# Designing a minibinder against Gp107

A tyrosine stands out at this site on Gp107. It sits on a helix, between a greasy stretch rich in leucine and phenylalanine and a more polar patch with a threonine and a glutamate.

Target sequence: MLLLLLSHFVGDYTFQTEYMALNKGKDNYILAAHVATWTYVIYMMAHFLGLHVSEELLVFVLFIPHYVMDYIKARNNLWCKKVSPKLALTIDQSFHFLQIIVFYMIAR

Starting binder, 89 residues: GEEEEEEEEAEERLDQQEFQYDIAELLYKAARKQLKKEKKEAKESGDKEALKKVRKALKMAVFLFALVVLGFVRNAQYIEEEKEEIEEQ

Here is the predicted structure of the unmutated complex.
Amino acid sequence: MLLLLLSHFVGDYTFQTEYMALNKGKDNYILAAHVATWTYVIYMMAHFLGLHVSEELLVFVLFIPHYVMDYIKARNNLWCKKVSPKLALTIDQSFHFLQIIVFYMIAR
Amino acid sequence: GEEEEEEEEAEERLDQQEFQYDIAELLYKAARKQLKKEKKEAKESGDKEALKKVRKALKMAVFLFALVVLGFVRNAQYIEEEKEEIEEQ
């Protein structure tokens, strides 16, 4: 599990350029590319660990919830503006950690 | 003004980059500590397959964290370049 959580940062942080981060709220193709990259990184780490991964897990536990969360964060004028930027980041990252925990518990 | 707000946003993005890096470093250190413990246990048990798996996992942990470091350096450079462009206006 720790390697899965570390690989989250590879997919969500390392493979997200600042250009992508600034434009994914304006362009759903850029957002989809980012989320697909993150999902693939998690999948590759799960494969390295010998986990049993289904397409349904990738789509419904990883891709769609991450896409929706990033979409809301990028375009949300209410909750992002009402909390500090660091708290907003913490909430977003905690959600993605929860996704990975659920994914691991199902795939193990 | 607008320029000061853009610089504050850039500085906040850099602070968020550092926050994410710090969390990733904590995860790396935790993973390395756990894997070193498992390596010791595999050596004591004489389980050569477990030892082989732990050594591969240690290499993977280093590789993942190296990618995190590269991402941090790239993103920090990008933000600093953006701030310089704002200041030149």

The tyrosine is target Tyr13, and both helices of the starting binder lay against it. Helix 1 also ran along target Leu2, Phe9 and Leu89, while helix 2 covered target Val10, Met45 and Phe48. A script chose the edits and applied each set to the running best. All structures and binding outcomes here are predictions, with no measured affinities behind them.

## 1. Leu67→Phe

Leu67→Phe left predicted affinity about the same as that of the starting design. This helix 2 leucine had rested on target Val10, with its backbone hydrogen-bonded to target Thr14. Phenylalanine kept both interactions and spread over target Thr14 and Phe15, while binder Ile79 lost touch with target Glu18. The ring found room but brought no net benefit, and leucine stayed.

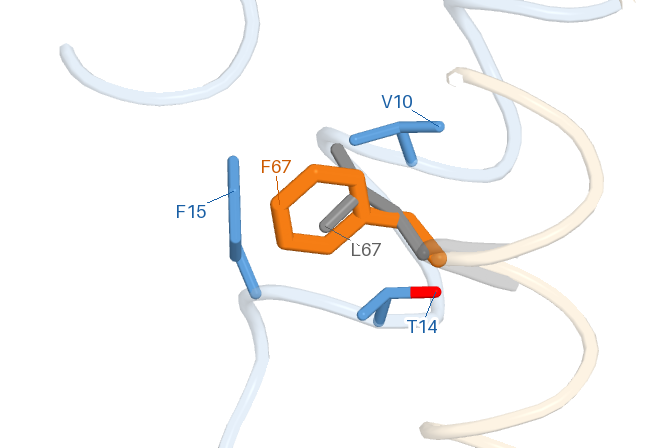
Leu67→Phe beside target Val10, Thr14 and Phe15, with the old side chain gray, the new one orange and target residues blue. The close-ups each come from a single predicted structure, whose polar contacts are dashed; the text follows the consensus of the predictions, so the two can differ.

## 2. Arg74→Glu

With Arg74→Glu, predicted affinity fell. From helix 2, the arginine had donated a hydrogen bond to the backbone of target Thr14 and leaned on target Thr17. Glutamate made no lasting contact. It is shorter and cannot donate to a backbone carbonyl, which probably explains the loss. The edit was discarded.

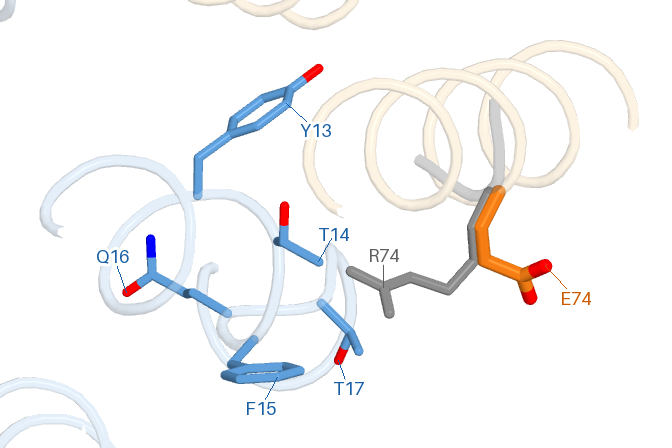
Arg74→Glu near target Thr14 and Thr17.

## 3. Ala30→Met

Ala30→Met scored about level with the running best. The helix 1 alanine had only grazed target Leu2. The longer methionine settled against it, though binder Ile79 again parted from target Glu18. Extra nonpolar contact at this edge of the site seemed to count for little, and alanine was retained.

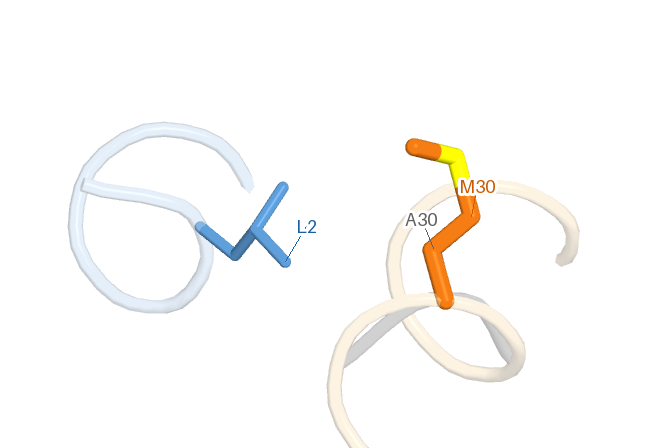
Ala30→Met next to target Leu2.

## 4. Gly71→Glu

Gly71→Glu was strongly disfavored by the calculation. The glycine, on helix 2, had lain just within reach of target Tyr13 and Thr14. With glutamate there, the binder could not be placed reliably, so there were no new contacts to interpret. A negative charge may be unwelcome near the backbone carbonyls of this part of the target. Glycine stayed.

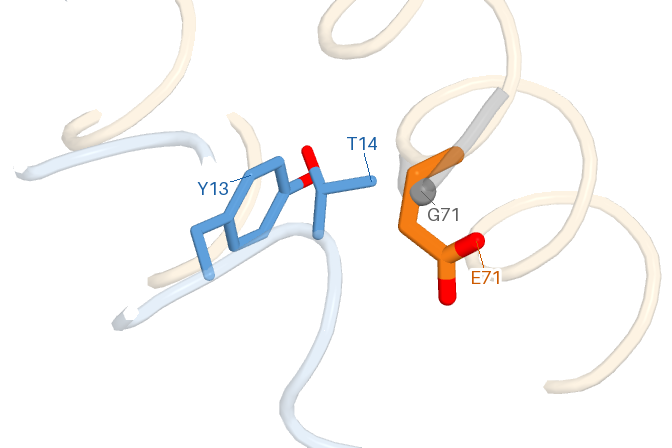
Gly71→Glu with target Tyr13 and Thr14.

## 5. Met60→Phe + Leu64→Asn

Predicted affinity was lower for Met60→Phe + Leu64→Asn, both on helix 2. Methionine had spanned target Met45 and Phe48, but phenylalanine reached only Phe48. Leucine had nestled among target Leu6, Ser7, Val10 and Met45, whereas asparagine kept only Leu6 and Val10. Binder Gln17 also lost its hydrogen bond to target Glu18. A polar amide in such greasy surroundings is a plausible cause, although neither edit was tested alone. Both were dropped.

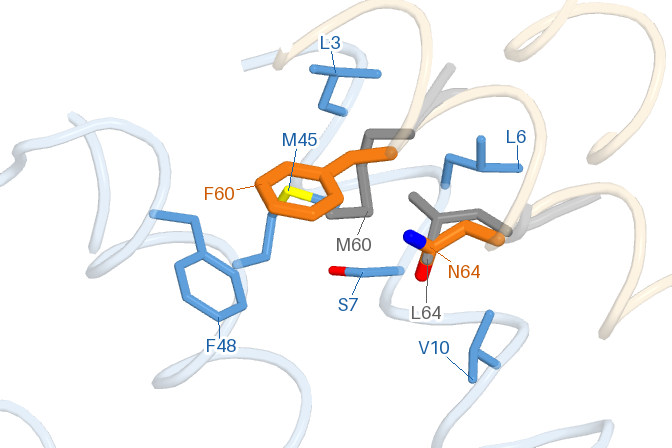
Met60→Phe + Leu64→Asn among target Leu6, Val10, Met45 and Phe48.

## 6. Phe19→Ile + Tyr28→Thr + Asn75→Gly + Glu82→Asp

Phe19→Ile + Tyr28→Thr + Asn75→Gly + Glu82→Asp scored far below the running best, and no trustworthy binding pose emerged. On helix 1, Phe19 had covered target Leu89 and Tyr28 had covered target Leu6. On helix 2, Asn75 had touched target Glu18, while Glu82 had no regular partner. Removing the aromatic rings and putting a flexible glycine into a helix could each have hurt, but the blame could not be divided. None of the edits was kept.

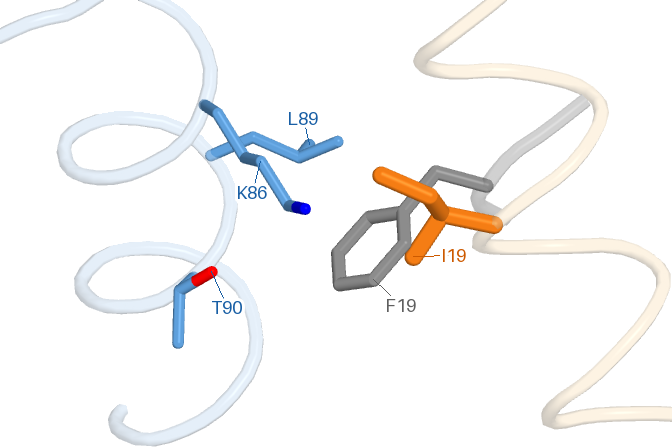
Phe19→Ile near target Lys86, Leu89 and Thr90.

## 7. Gly71→Trp

The predicted effect of Gly71→Trp was roughly neutral. Tryptophan lay against target Tyr13 and Thr14, which glycine had hardly reached, and binder Ile23 picked up target Phe97. In exchange, binder Gln17 lost its hold on target Tyr13 and Glu18. The edit was not adopted, but the fit of so large a residue suggested that glutamate's problem here had been charge more than size.

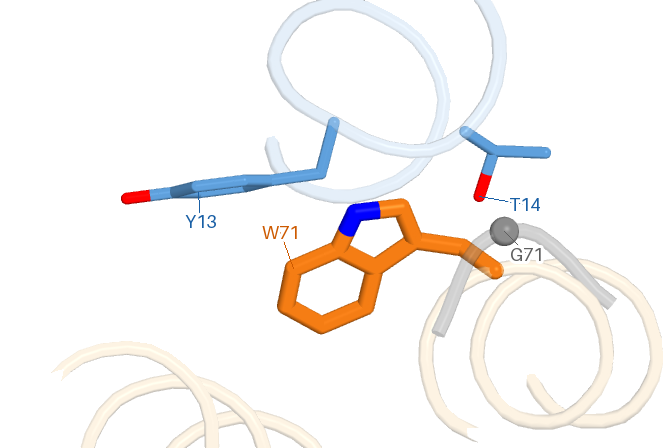
Gly71→Trp against target Tyr13 and Thr14.

## 8. Asp15→Glu + Gln34→Asn + Phe65→His + Gly71→Ala

Predicted affinity fell with Asp15→Glu + Gln34→Asn + Phe65→His + Gly71→Ala. On helix 1, Asp15 had formed a salt bridge with target Lys86, which glutamate failed to maintain despite its identical charge. Binder positions 34 and 65 stayed marginal, brushing target Leu2 and Leu6 respectively. Alanine made fuller contact with target Tyr13 and Thr14, while binder Arg74 slipped off target Thr17. The broken salt bridge was the most visible suspect, though it was not isolated. The set was discarded.

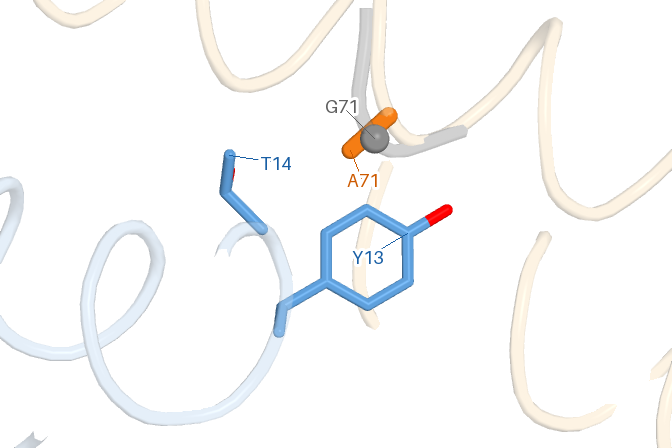
Gly71→Ala beside target Tyr13 and Thr14.

## 9. Gln16→Arg + Phe19→Val + Gln20→Glu + Leu67→Phe

The calculation disfavored Gln16→Arg + Phe19→Val + Gln20→Glu + Leu67→Phe. The edited helix 1 positions all still met target Leu89, and Glu20 also kept target Tyr13. Phe67 behaved as it had alone, when it was neutral. Binder Asp15, however, lost its salt bridge to target Lys86. An arginine near that lysine, a smaller side chain at 19 or a new charge at 20 could each have contributed. The running best stood.

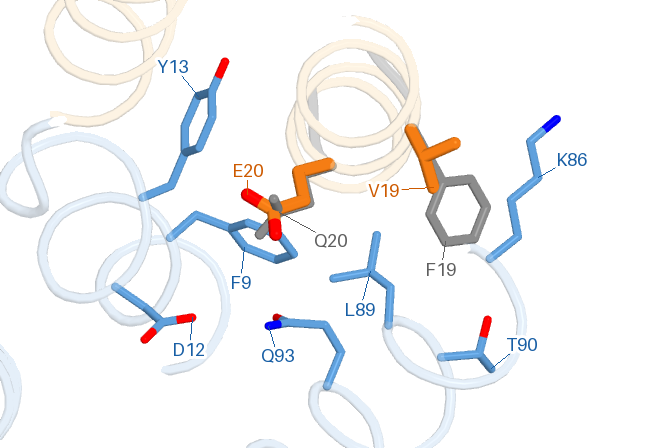
Phe19→Val + Gln20→Glu near target Tyr13, Lys86, Leu89 and Gln93.

## 10. Gln16→Leu + Ile23→Leu + Leu27→Val + Arg74→Gln

Gln16→Leu + Ile23→Leu + Leu27→Val + Arg74→Gln made little difference to predicted affinity. Binder position 16 shifted from target Leu89 to Pro85 and Lys86. Leu23 stayed on target Phe9, and Val27 added target Leu6 to its existing neighbors Leu5, Phe9 and Phe97. Gln74 gave up the arginine's contacts with target Thr14 and Thr17. A gain on helix 1 may have offset that loss on helix 2. Nothing was carried forward.

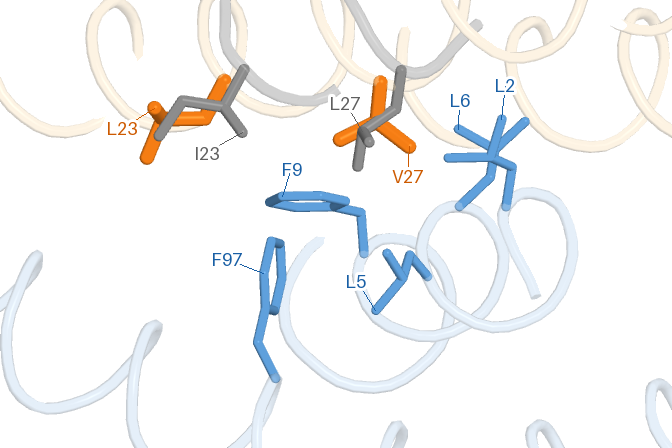
Ile23→Leu + Leu27→Val along target Leu5, Leu6, Phe9 and Phe97.

## 11. Arg74→Leu

Arg74→Leu lowered predicted affinity. Like glutamate and glutamine, leucine held on to neither target Thr14 nor Thr17. Since an uncharged replacement also hurt, repulsion was unlikely to be the whole explanation for the glutamate result. The arginine's reach and its hydrogen bond to the target backbone appeared to matter in this design, and it was retained.

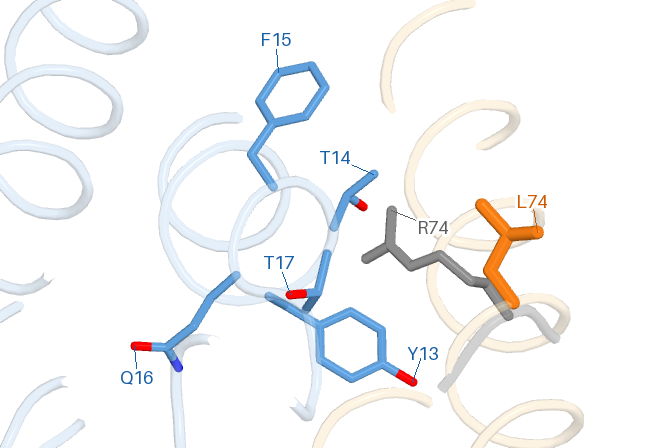
Arg74→Leu near target Thr14 and Thr17.

## 12. Gln20→Leu + Arg74→Thr

The predicted effect of Gln20→Leu + Arg74→Thr was negative. Leucine widened the footprint of position 20 from target Tyr13 and Leu89 to include Phe9 and Gln93, and binder Gln17 gained a backbone hydrogen bond with target Tyr13. Threonine lost the arginine's contacts. That loss alone might account for the result, so the leucine's own effect remained uncertain. The pair was dropped.

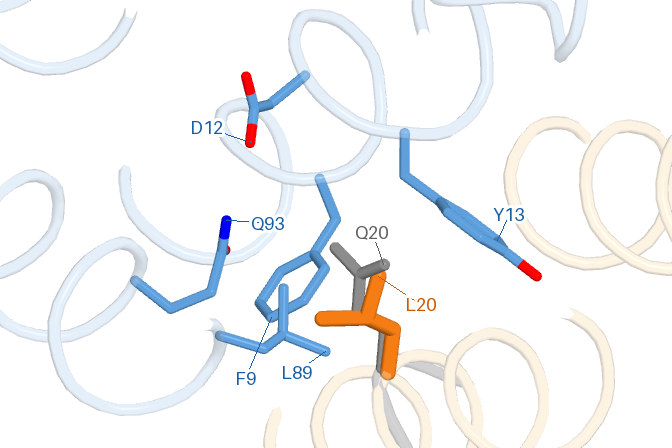
Gln20→Leu among target Phe9, Tyr13, Leu89 and Gln93.

## 13. Gln16→Leu

On its own, Gln16→Leu raised predicted affinity. The helix 1 glutamine had touched only target Leu89. Leucine kept that contact and extended to target Pro85 and Lys86. A proline ring and the hydrocarbon stem of a lysine both offer nonpolar surface, which probably suited leucine better than an amide. The result also supported the idea of offsetting effects in variant 10. This design became the running best.

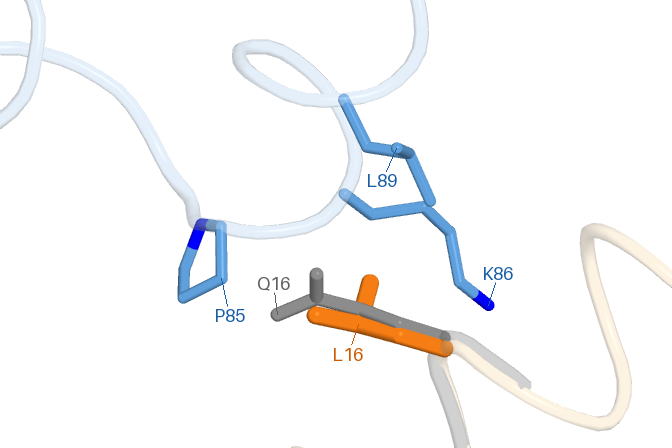
Gln16→Leu against target Pro85, Lys86 and Leu89.

## 14. Glu12→Ser + Leu67→Glu

Glu12→Ser + Leu67→Glu scored about the same as the running best. On helix 1, serine lost the glutamate's contact with target Pro85, and nearby binder Asp15 lost its salt bridge to target Lys86. Glu67 still met target Val10 and kept the backbone hydrogen bond to target Thr14, which needs no particular side chain. Position 67 thus looked permissive, and the salt bridge looked less essential than variants 8 and 9 had implied. Neither edit was kept.

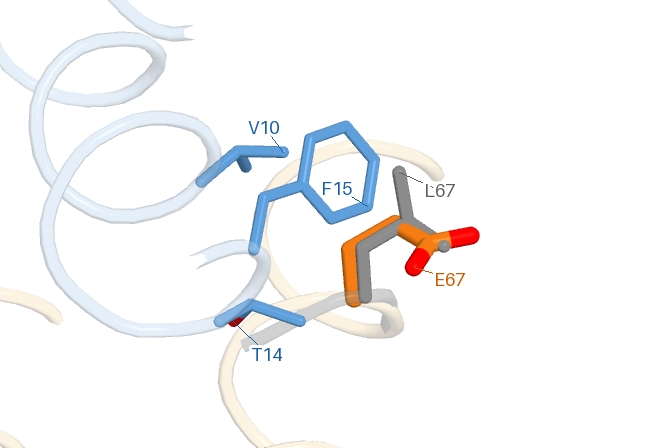
Leu67→Glu beside target Val10, Thr14 and Phe15.

## 15. Ile23→Met + Ala57→Asn

Predicted affinity rose with Ile23→Met + Ala57→Asn. On helix 1, methionine stayed against target Phe9, where its flexible chain may have fitted the ring better than branched isoleucine. On helix 2, alanine had only skimmed target Leu3 and Phe48, whereas asparagine rested firmly on Leu3. Binder Lys56 gained contact with target Phe48, and binder Leu16 let go of target Leu89. The credit could not be split, and both edits entered the running best.

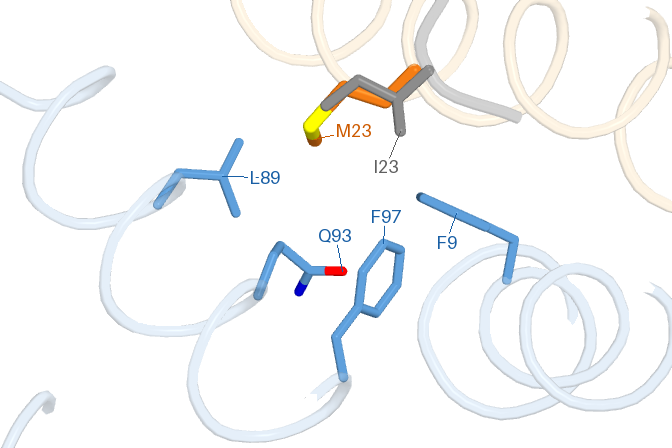
Ile23→Met near target Phe9, Gln93 and Phe97.

## 16. Lys29→Leu + Lys56→Arg + Gly71→Lys + Phe72→Met

Lys29→Leu + Lys56→Arg + Gly71→Lys + Phe72→Met was favored by the calculation. Position 29, on helix 1, had no lasting target contact before or after. On helix 2, Arg56 stayed against target Phe48 and added a hydrogen bond to its backbone. Lys71 lay along target Tyr13 and Thr14 and hydrogen-bonded to the backbone of target Tyr13 and Gln16. Met72 largely gave up the phenylalanine's contact with target Tyr13.

Helix 1 adjusted too. Binder Gln17 left target Tyr13, while binder Gln20 traded target Leu89 for Phe9 and formed hydrogen bonds with target Asp12 and Gln93. Positively charged donors suit exposed backbone carbonyls, which would fit the opposite result for glutamate at 71, but no edit here was isolated. All four were carried forward.

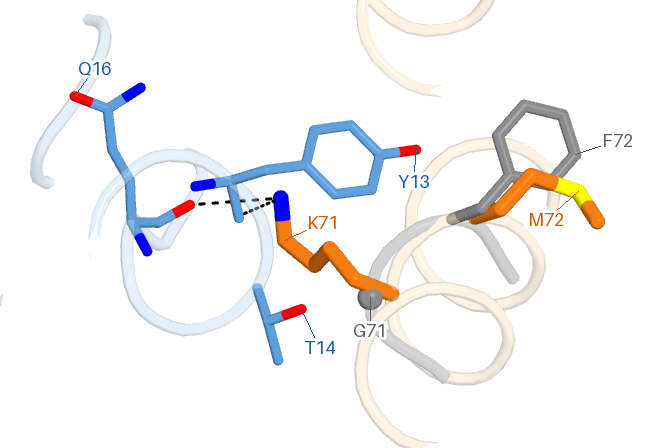
Gly71→Lys + Phe72→Met around target Tyr13, Thr14 and Gln16.

## 17. Gln20→Val + Ala31→Gln

With Gln20→Val + Ala31→Gln, both on helix 1, predicted affinity was much lower. Valine touched target Phe9, Tyr13 and Leu89 but could not hydrogen-bond to target Asp12 or Gln93. Gln31 kept the alanine's contact with target Leu2 and bonded to the backbone of target Leu3, while binder Gln34 left Leu2. Binder Gln17 swapped target Glu18 for Tyr13, and binder Lys71 lost its bond to the Tyr13 backbone. The weakened polar network was a likely cause, though crowding at 31 could have contributed. Both edits were discarded.

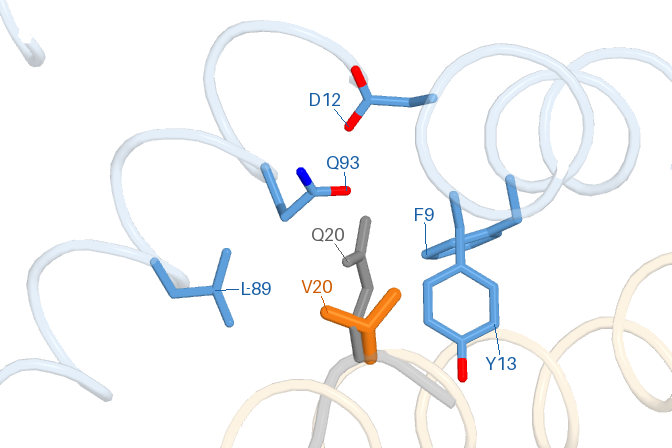
Gln20→Val among target Phe9, Asp12, Tyr13, Leu89 and Gln93.

## 18. Gln20→Thr + Leu27→Val

Gln20→Thr + Leu27→Val scored below the running best. Threonine kept target Phe9 and Tyr13 but, though polar, was apparently too short to bond with target Asp12 and Gln93. Val27 preserved the contacts with target Leu5, Leu6 and Phe9 and added Phe97, and binder Met23 gained target Leu89. Binder Gln17, Gln34 and Val68 lost interactions with target Glu18, Leu2 and Thr14 respectively. Added nonpolar contact seemed not to make up for the missing hydrogen bonds, and the pair was dropped.

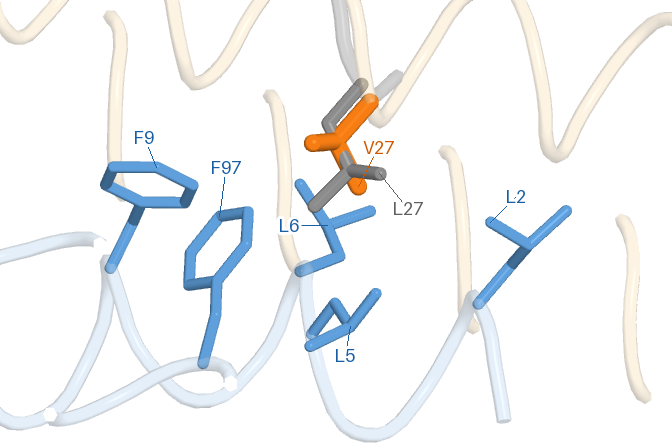
Leu27→Val against target Leu5, Leu6, Phe9 and Phe97.

## 19. Glu82→Lys

For Glu82→Lys, the predicted effect was negative. Neither residue at this helix 2 position had a lasting target contact, and the only change elsewhere was that binder Met23 reached target Leu89. The contacts did not explain the result. Glutamate was retained.

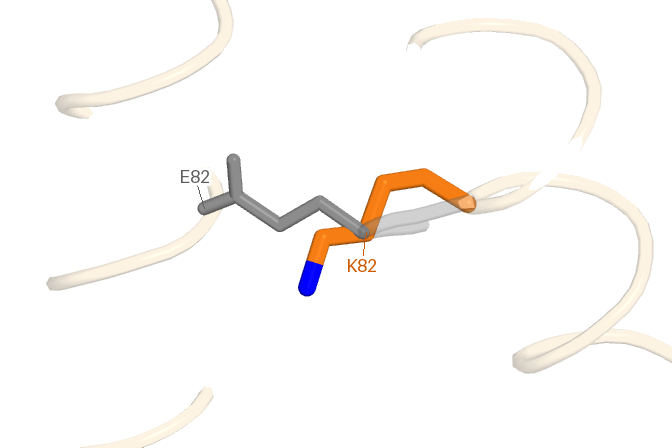
Glu82→Lys, with no target residue close enough to be drawn.

## The final design

The best design overall was variant 16, carrying Gln16→Leu + Ile23→Met + Lys29→Leu + Lys56→Arg + Ala57→Asn + Gly71→Lys + Phe72→Met. Its predicted affinity was far higher than that of the starting design, and its interface was modelled with confidence.

Final sequence: GEEEEEEEEAEERLDLQEFQYDMAELLYLAARKQLKKEKKEAKESGDKEALKKVRRNLKMAVFLFALVVLKMVRNAQYIEEEKEEIEEQ

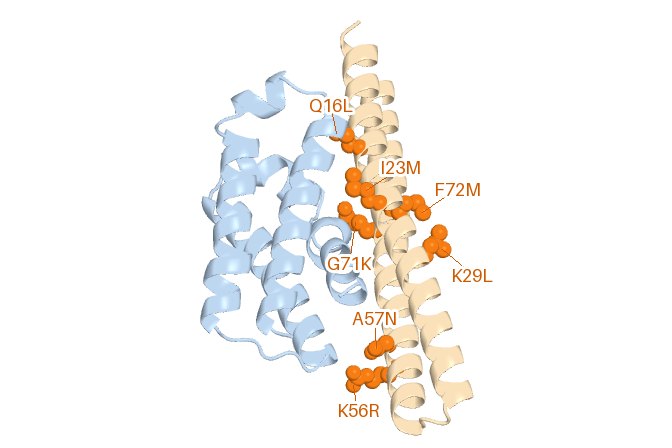
The final complex, with the target pale blue, the binder pale orange and the side chains that differ from the start as orange spheres.

## What the predictions favor against Gp107

The predictions favored nonpolar cover over the greasy part of the site. Binder Met23, Ala24, Leu27 and Tyr28 lay over target Leu5, Leu6 and Phe9, while binder Met60 and Leu64 covered target Val10, Met45 and Phe48. At the other end, binder Phe19 met target Leu89, and leucine at 16, against target Pro85 and Lys86, was the only edit to raise predicted affinity alone. Extra bulk at 30 or 67 added nothing evident.

Around target Tyr13, the favored side chains were long hydrogen-bond donors: binder Gln20 reaching target Asp12 and Gln93, and binder Lys71 reaching the target backbone. Arg56 played a similar role at target Phe48. Support for these came from combined edits. Arginine was preferred at 74 in the starting design, though it had no steady contact in the final one. Binder Arg13 and Asp15 supplied salt bridges to target Glu18 and Lys86.

The calculation argued most clearly against glutamate at 71, and also against glutamate or leucine at 74 and, for unexplained reasons, lysine at 82. Less directly, it disfavored replacing Gln20, putting a polar residue at 64 and shrinking the aromatics at 19 and 28.